Nanobody variants against a putative deoxyuridine 5'-triphosphate nucleotidohydrolase

The surface this nanobody covers is a patch of beta strands and adjoining loops, where hydrophobic side chains lie among polar and charged ones. It belongs to a putative deoxyuridine 5'-triphosphate nucleotidohydrolase from the DPANN group. Every structure and binding outcome described here is computed, and none has been measured.

Target sequence: MSVKNGNFVAGCIAQDINKDIQTQPCGFDLTLKEIYEITGAGTIGFLNKNLPEYKKIFDSNEAVQIFLKKGTYKIIFNEIVKIPKNCIGLVFPRSTLLRMGCEIHTAVWDAGYVGRGEALLNVFNEHGIYMEKNTRICQMILQEADNPLKTYNGNYQYSNM

Starting nanobody: EVQLLESGGGEVQPGGSLRLSCAASGFTFREPAMSWYRQAPGKQREWVSTIFVSGSTEYAESVKGRFTISRDNAKNTLYLQMSSLRAEDTAVYYCAKGRLKNGVISLKLGDIEYWGQGTLVTVKP

Here is the predicted structure of the unmutated complex.
Amino acid sequence: MSVKNGNFVAGCIAQDINKDIQTQPCGFDLTLKEIYEITGAGTIGFLNKNLPEYKKIFDSNEAVQIFLKKGTYKIIFNEIVKIPKNCIGLVFPRSTLLRMGCEIHTAVWDAGYVGRGEALLNVFNEHGIYMEKNTRICQMILQEADNPLKTYNGNYQYSNM
Amino acid sequence: EVQLLESGGGEVQPGGSLRLSCAASGFTFREPAMSWYRQAPGKQREWVSTIFVSGSTEYAESVKGRFTISRDNAKNTLYLQMSSLRAEDTAVYYCAKGRLKNGVISLKLGDIEYWGQGTLVTVKP
């Protein structure tokens, strides 16, 4: 089992902004496309769920920068990712974002997932943060999986495409 | 009141250089991204360059490698250094501050809230 190099990860990604800058030694940077406020409660149960409502507050194709107050946001990345059937994806924030008092989390990206992914962005900094369109906010790594039981066929397959 | 005042235009020969300035007042200059636009006679205004809060820059393909955008936050001034000028660079140049709405700044042409009066650059044939 190994962590794949940056060129391998880059080969699994489309609609990147700048492939050379985004390619890291063992990963690939993901970039900011859209930001949403979460405007309602959600429900999660063992088998069922109802997602909350969202309000789009930023789109990299329409605006150049945003000031974000302390709070919790949903992020959509520019990149469409195709996770190989023998790998999982893991995403970590850029260290610069952590130093600004913010964090980004995703779920595990299952083997076989294809989609434009989403993330939770928390701005803990009481002074807020400025974010620019298409900025690099986190890094994806791919780790080999030992014979996954099934490839992804869940509710979010092909999401945001 | 937001005010943007461009200067530094004039006539030059092909291959020449000019530096445009935009003196800004009425807002916290260091906070927004800022842009240069230009308008040739009979044409629509077109985007030239943007400088972001981070100091990152973007350029239209037609000017890449020849123009440099910069800003001096202490002087509240935006600059456009133009070199290797060509006849097709002849235009009125405008600095632009986009609309601020709910903390979001757009610099798309239709979203420009404040323009300067413009400064004419003429590159002789």

The target's strands supply I57, F58, V64, Q65, I66, F67, Y130 and E132 to the patch, and its loops add N61, E62, A63 and K133. Residues are numbered sequentially along each chain, without an antibody numbering scheme. The binder's variable loops are CDR1, CDR2 and CDR3. Each candidate is made from, and compared with, the best design so far, called the parent.

1. What happens when S54->Y puts an aromatic ring in the binder's CDR2? Result: predicted affinity decreases. Tyrosine keeps a hydroxyl group but holds it much farther from the backbone than serine does. Neither the starting design nor this candidate can be placed reliably on the target, so no contact explains the decline. The start remains the parent.

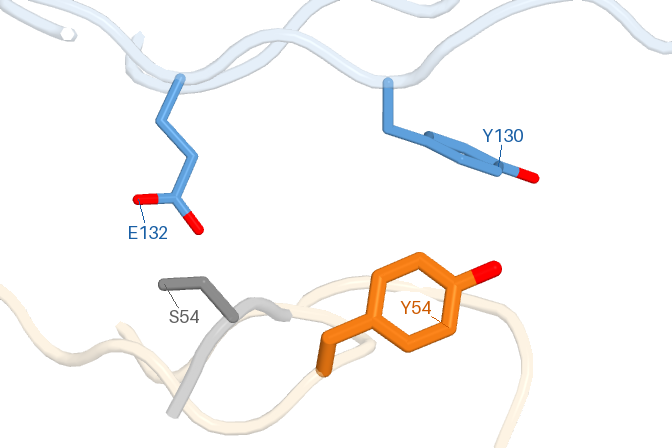
S54->Y is shown with target Y130 and E132, the old side chain in gray, the new one in orange and the target residues in blue. Only one of the repeated predictions is pictured each time, with dashes for its possible hydrogen bonds; some don't hold up in repeat predictions, and the text doesn't count them.

2. How does the binder respond to V53->Q in CDR2 together with V104->S in CDR3? Result: the pair is predicted to impair binding. Both edits exchange a branched hydrophobic side chain for a polar one. The binding geometry is uncertain before and after, and either edit could be responsible. Both valines stay.

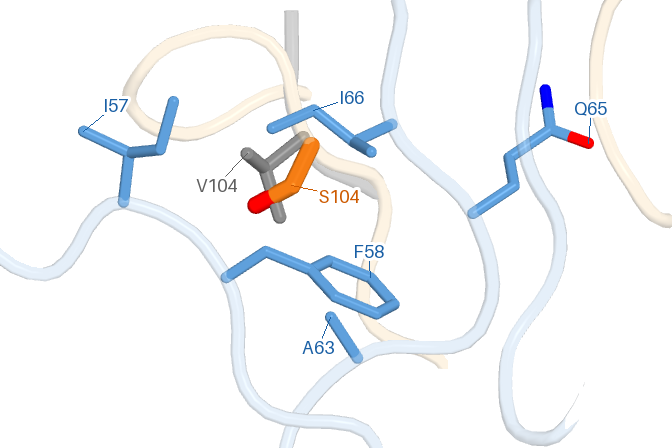
V104->S is shown with target I57, F58, A63, Q65 and I66.

3. What if two serines give way to larger residues, with S54->R in CDR2 and S106->H in CDR3? Result: predicted binding is weaker. Arginine adds length and positive charge, while histidine adds a polar ring. There is no dependable model of the complex to show what either touches, and the pair is dropped.

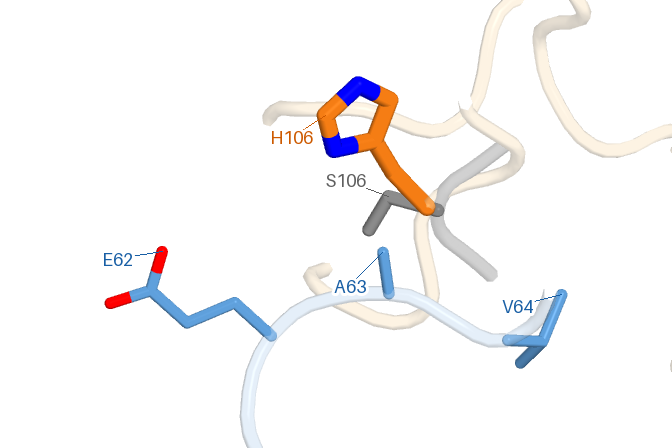
S106->H is shown with target E62, A63 and V64.

4. Does removing a side chain from CDR1, through E31->G, help or hurt? Result: the edit is predicted to be damaging. Glycine takes away a negative charge and lets the backbone adopt more shapes. A looser loop could cost more to order on binding, though that is an inference without contacts to support it. The parent keeps E31.

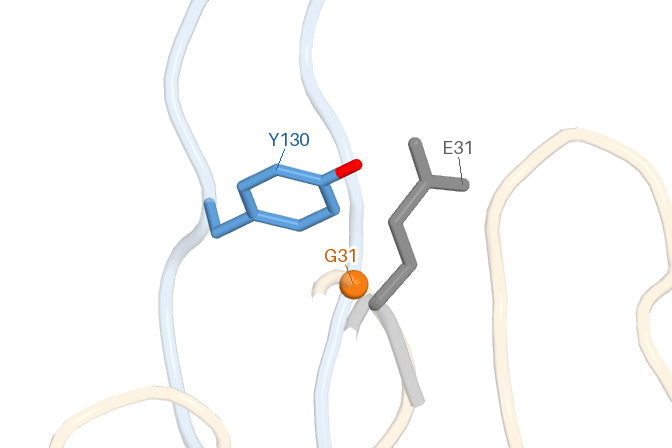
E31->G is shown with target Y130.

5. How does S54->H fare in CDR2? Result: predicted affinity decreases. Like serine, histidine can donate or accept a hydrogen bond, but its ring needs more room. The binder's placement remains unsettled, leaving the cause open, and the edit is set aside.

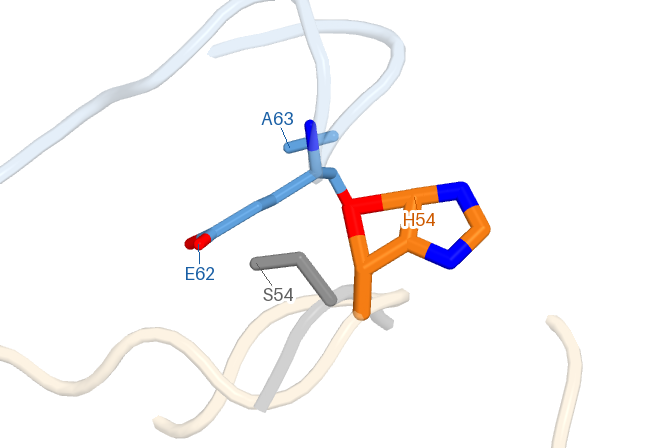
S54->H is shown with target E62 and A63, with the old binder laid onto the new pose.

6. What comes of combining S54->R in CDR2 with L107->Y in CDR3? Result: the combination is predicted to impair binding. Alongside the added charge, an aliphatic side chain becomes a broader aromatic one with a polar tip. No trustworthy interface emerges, and this candidate cannot show what the tyrosine would do alone. Neither edit is kept.

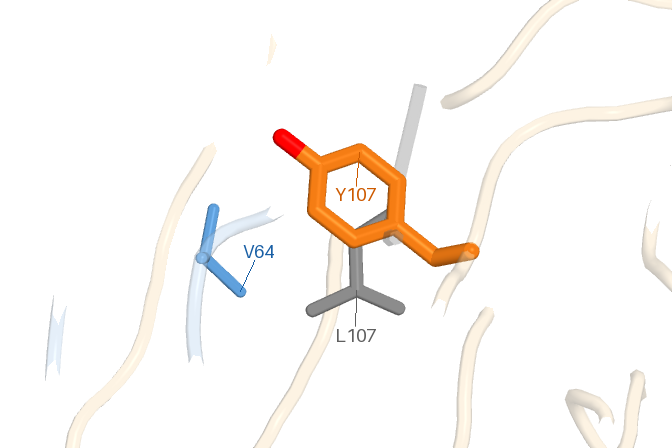
L107->Y is shown with target V64.

7. And what does S54->R do by itself? Result: predicted binding is weaker than the parent's. Contacts again offer no explanation, but this CDR2 edit is now isolated. It may account for some of the loss in candidates 3 and 6, so those say little about their CDR3 edits. Serine stays.

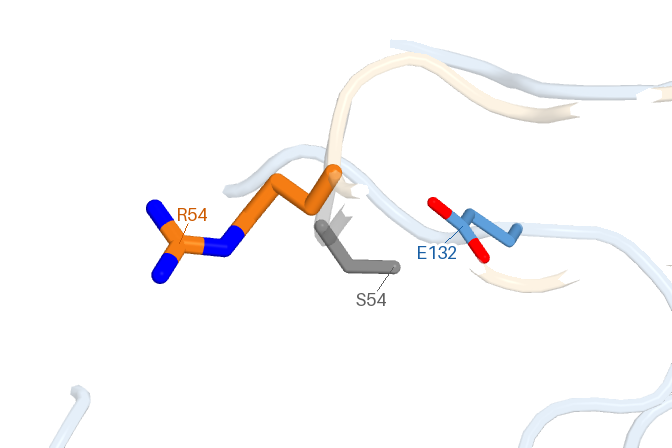
S54->R is shown with target E132.

8. What is the effect of a negative charge in CDR3, introduced by V104->D? Result: it is predicted to be damaging. Aspartate is close to valine in size but much more costly to remove from water. That would matter if the position were buried, which these uncertain structures cannot establish. The parent is unchanged.

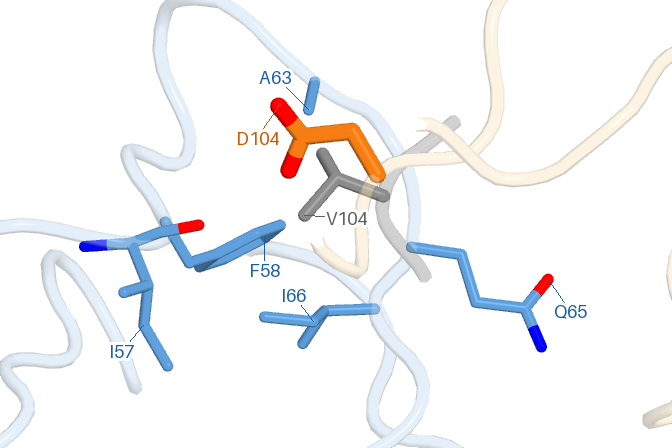
V104->D is shown with target I57, F58, A63, Q65 and I66.

9. Where do F52->L in CDR2 and I105->P in CDR3 take the design? Result: predicted affinity decreases. Leucine is hydrophobic but lacks phenylalanine's flat face, and proline restricts the backbone while removing its amide hydrogen. Either change could matter, and the complex is too poorly defined to tell. Both are discarded.

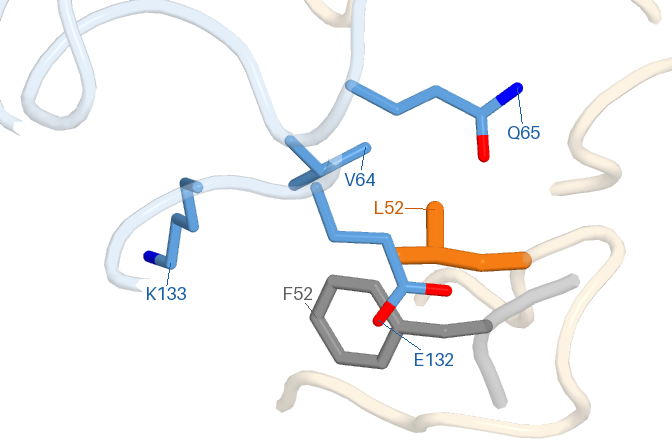
F52->L is shown with target V64, Q65, E132 and K133.

10. What follows when G103->I adds a side chain in CDR3? Result: the edit is predicted to impair binding. Isoleucine is bulky and disfavors many backbone angles open to glycine. The loop may need that freedom, although no reliable contacts are available to confirm it. G103 is retained.

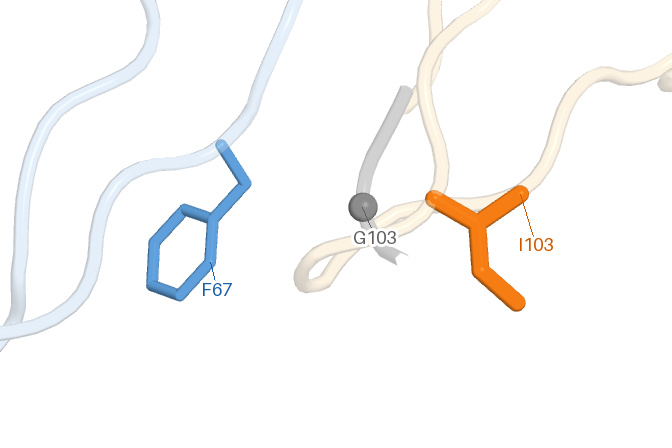
G103->I is shown with target F67.

11. How does a larger hydrophobic residue, from V104->F, suit CDR3? Result: predicted binding is weaker. The binder still has no settled position on the target. Since aspartate and phenylalanine each do worse than valine, size or shape may matter here as well as polarity. The start is still the parent.

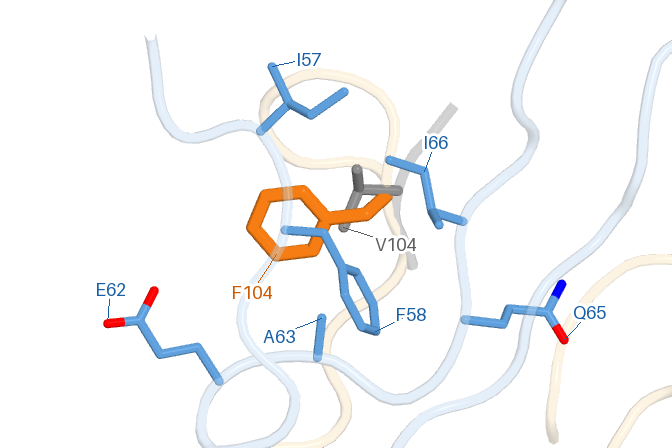
V104->F is shown with target I57, F58, E62, A63, Q65 and I66.

12. How does a larger hydrophobic residue, from V53->I, suit CDR2? Result: predicted affinity increases. Whereas the parent could not be placed with confidence, this candidate takes a defined position, with binder I53 resting against target Q65, Y130 and E132. Isoleucine keeps valine's branching and adds a carbon, which plausibly helps it reach the tyrosine ring and the nonpolar stems of the glutamine and glutamate. This candidate becomes the parent.

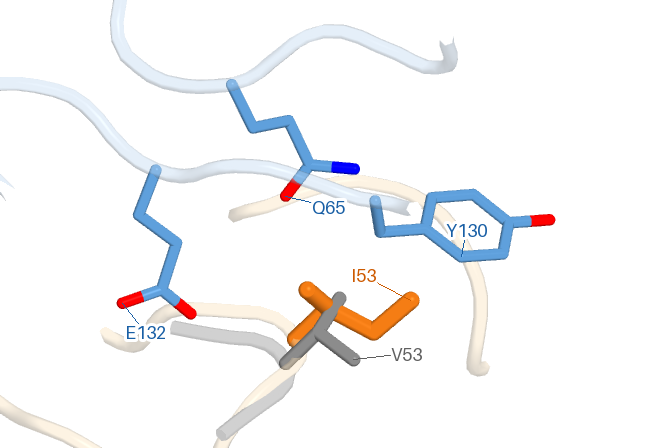
V53->I is shown with target Q65, Y130 and E132.

13. What do two conservative edits, F52->Y in CDR2 and V104->L in CDR3, do to this parent? Result: predicted affinity decreases sharply. In the parent, F52 lies against target V64, E132 and K133, and V104 meets target I66. After the edits, the model no longer settles on a binding arrangement. The added hydroxyl may be hard to accommodate, or leucine may fit poorly beside I66, but the effects cannot be separated. Neither edit goes forward.

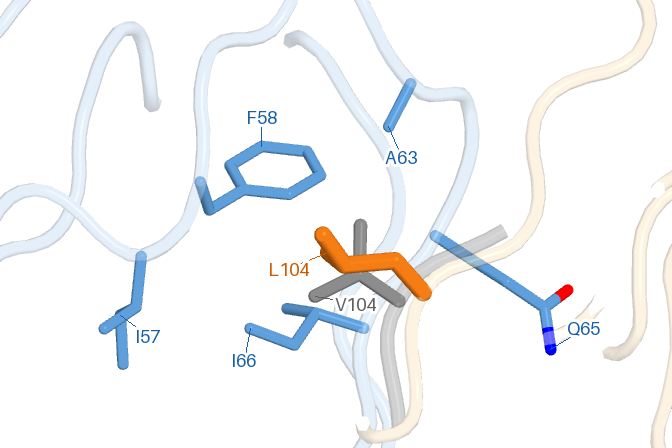
V104->L is shown with target I57, F58, A63, Q65 and I66.

14. What happens when S54->K places a flexible, positive side chain in CDR2? Result: the edit is predicted to be severely damaging. The parent's S54 hydrogen-bonds to target E132 through both its backbone and its hydroxyl, while the lysine candidate has no reliable placement. Lysine might seem a natural partner for glutamate, but E132 appears to sit close to the binder's backbone, where a short side chain serves better. That reading also fits the losses with tyrosine, histidine and arginine. S54 stays.

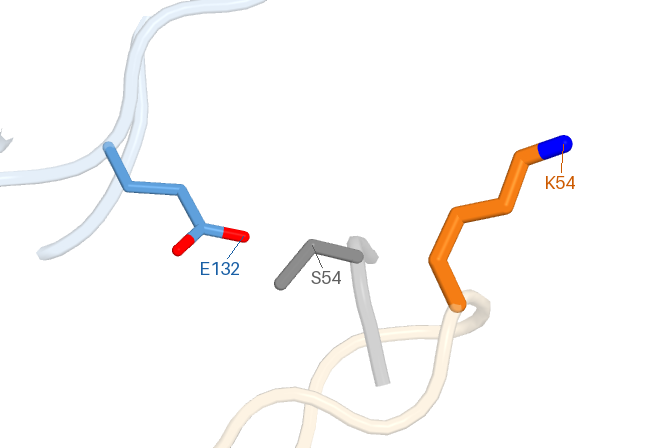
S54->K is shown with target E132.

15. Does exchanging the proline in CDR1, through P32->L, make a difference? Result: it is predicted to improve binding greatly. Proline and leucine alike only graze target Q65, and binder I53 gives up its packing against target Q65 and E132, so the contacts do not explain the gain. One possibility is that removing proline's ring lets the neighboring backbone sit more comfortably against the target. The new parent carries L32 and I53.

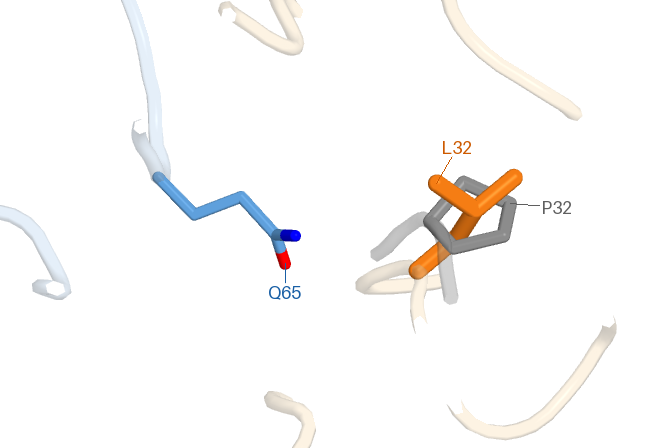
P32->L is shown with target Q65.

16. What about A33->E, at the next position in CDR1? Result: predicted binding is far weaker. The parent's A33 uses its backbone to hydrogen-bond with target Q65, and with glutamate the whole pose becomes uncertain. A backbone this close to the target may leave little space for a long, charged side chain, even though glutamate has the same backbone groups. Alanine is kept.

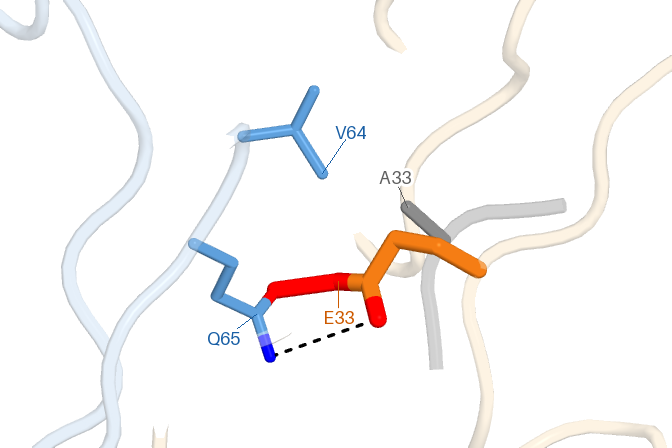
A33->E is shown with target V64 and Q65.

17. How do the adjacent CDR3 edits I105->V and S106->R work out? Result: together they are predicted to be advantageous. V105 preserves isoleucine's packing and backbone-to-backbone hydrogen bonds with target V64 and Q65, consistent with both residues suiting an extended strand. R106 trades serine's hydrogen bond to the backbone of target E62 for packing against target A63. Elsewhere, binder I53 regains contact with target Q65, while binder E31 and K108 stop packing against target Y130 and E62, respectively. Neither edit can be credited alone, and both are kept.

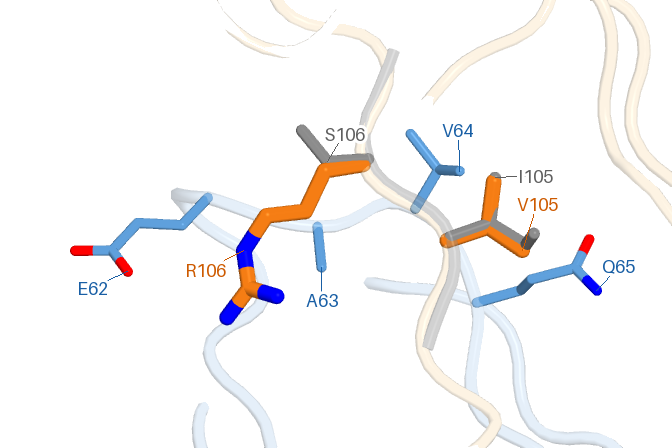
I105->V and S106->R are shown with target E62, A63, V64 and Q65.

Candidate 17 is the best design overall, carrying P32->L, V53->I, I105->V and S106->R. Its interface is modelled with confidence, and its predicted binding is far stronger than that of the start.

Final nanobody: EVQLLESGGGEVQPGGSLRLSCAASGFTFRELAMSWYRQAPGKQREWVSTIFISGSTEYAESVKGRFTISRDNAKNTLYLQMSSLRAEDTAVYYCAKGRLKNGVVRLKLGDIEYWGQGTLVTVKP

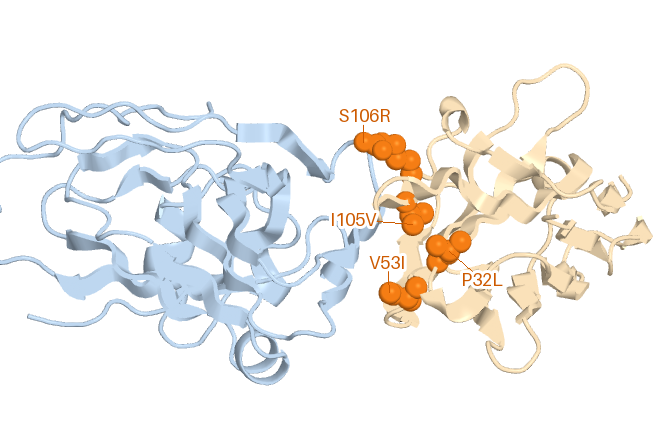
The whole final complex is shown with the target in pale blue, the binder in pale orange and the side chains that differ from the start as orange spheres.

What, then, does this target want from a binder? The predictions favor a CDR3 that pairs with a target strand, backbone to backbone: binder G103 with target F67, and binder V105 with target V64 and Q65. Modest hydrophobic side chains accompany that pairing, with binder V104 against target I66, and binder V105 and L107 against target V64. At the adjoining target loop, binder R106 leans on A63 and binder K108 hydrogen-bonds to the backbone of N61.

In CDR2, the favored arrangement has phenylalanine at 52 against target V64, E132 and K133, isoleucine at 53 against target Q65 and Y130, and a small serine at 54. That serine and the backbone of I53 hold target E132, while binder E58 forms a salt bridge with target K133. In CDR1, the backbones of E31 and A33 hydrogen-bond to target Q65, and leucine is strongly preferred to proline between them despite making little contact.

The predictions argue against large side chains at binder position 54, even positive ones, and against glycine at 31, glutamate at 33, isoleucine at 103, and aspartate or phenylalanine at 104. Leucine or tyrosine at 52, glutamine at 53, serine or leucine at 104, proline at 105, histidine at 106 and tyrosine at 107 lose only as parts of pairs, so the case against each is less certain. Overall, the models favor close backbone hydrogen bonding, supported by side chains that pack against this surface without crowding it.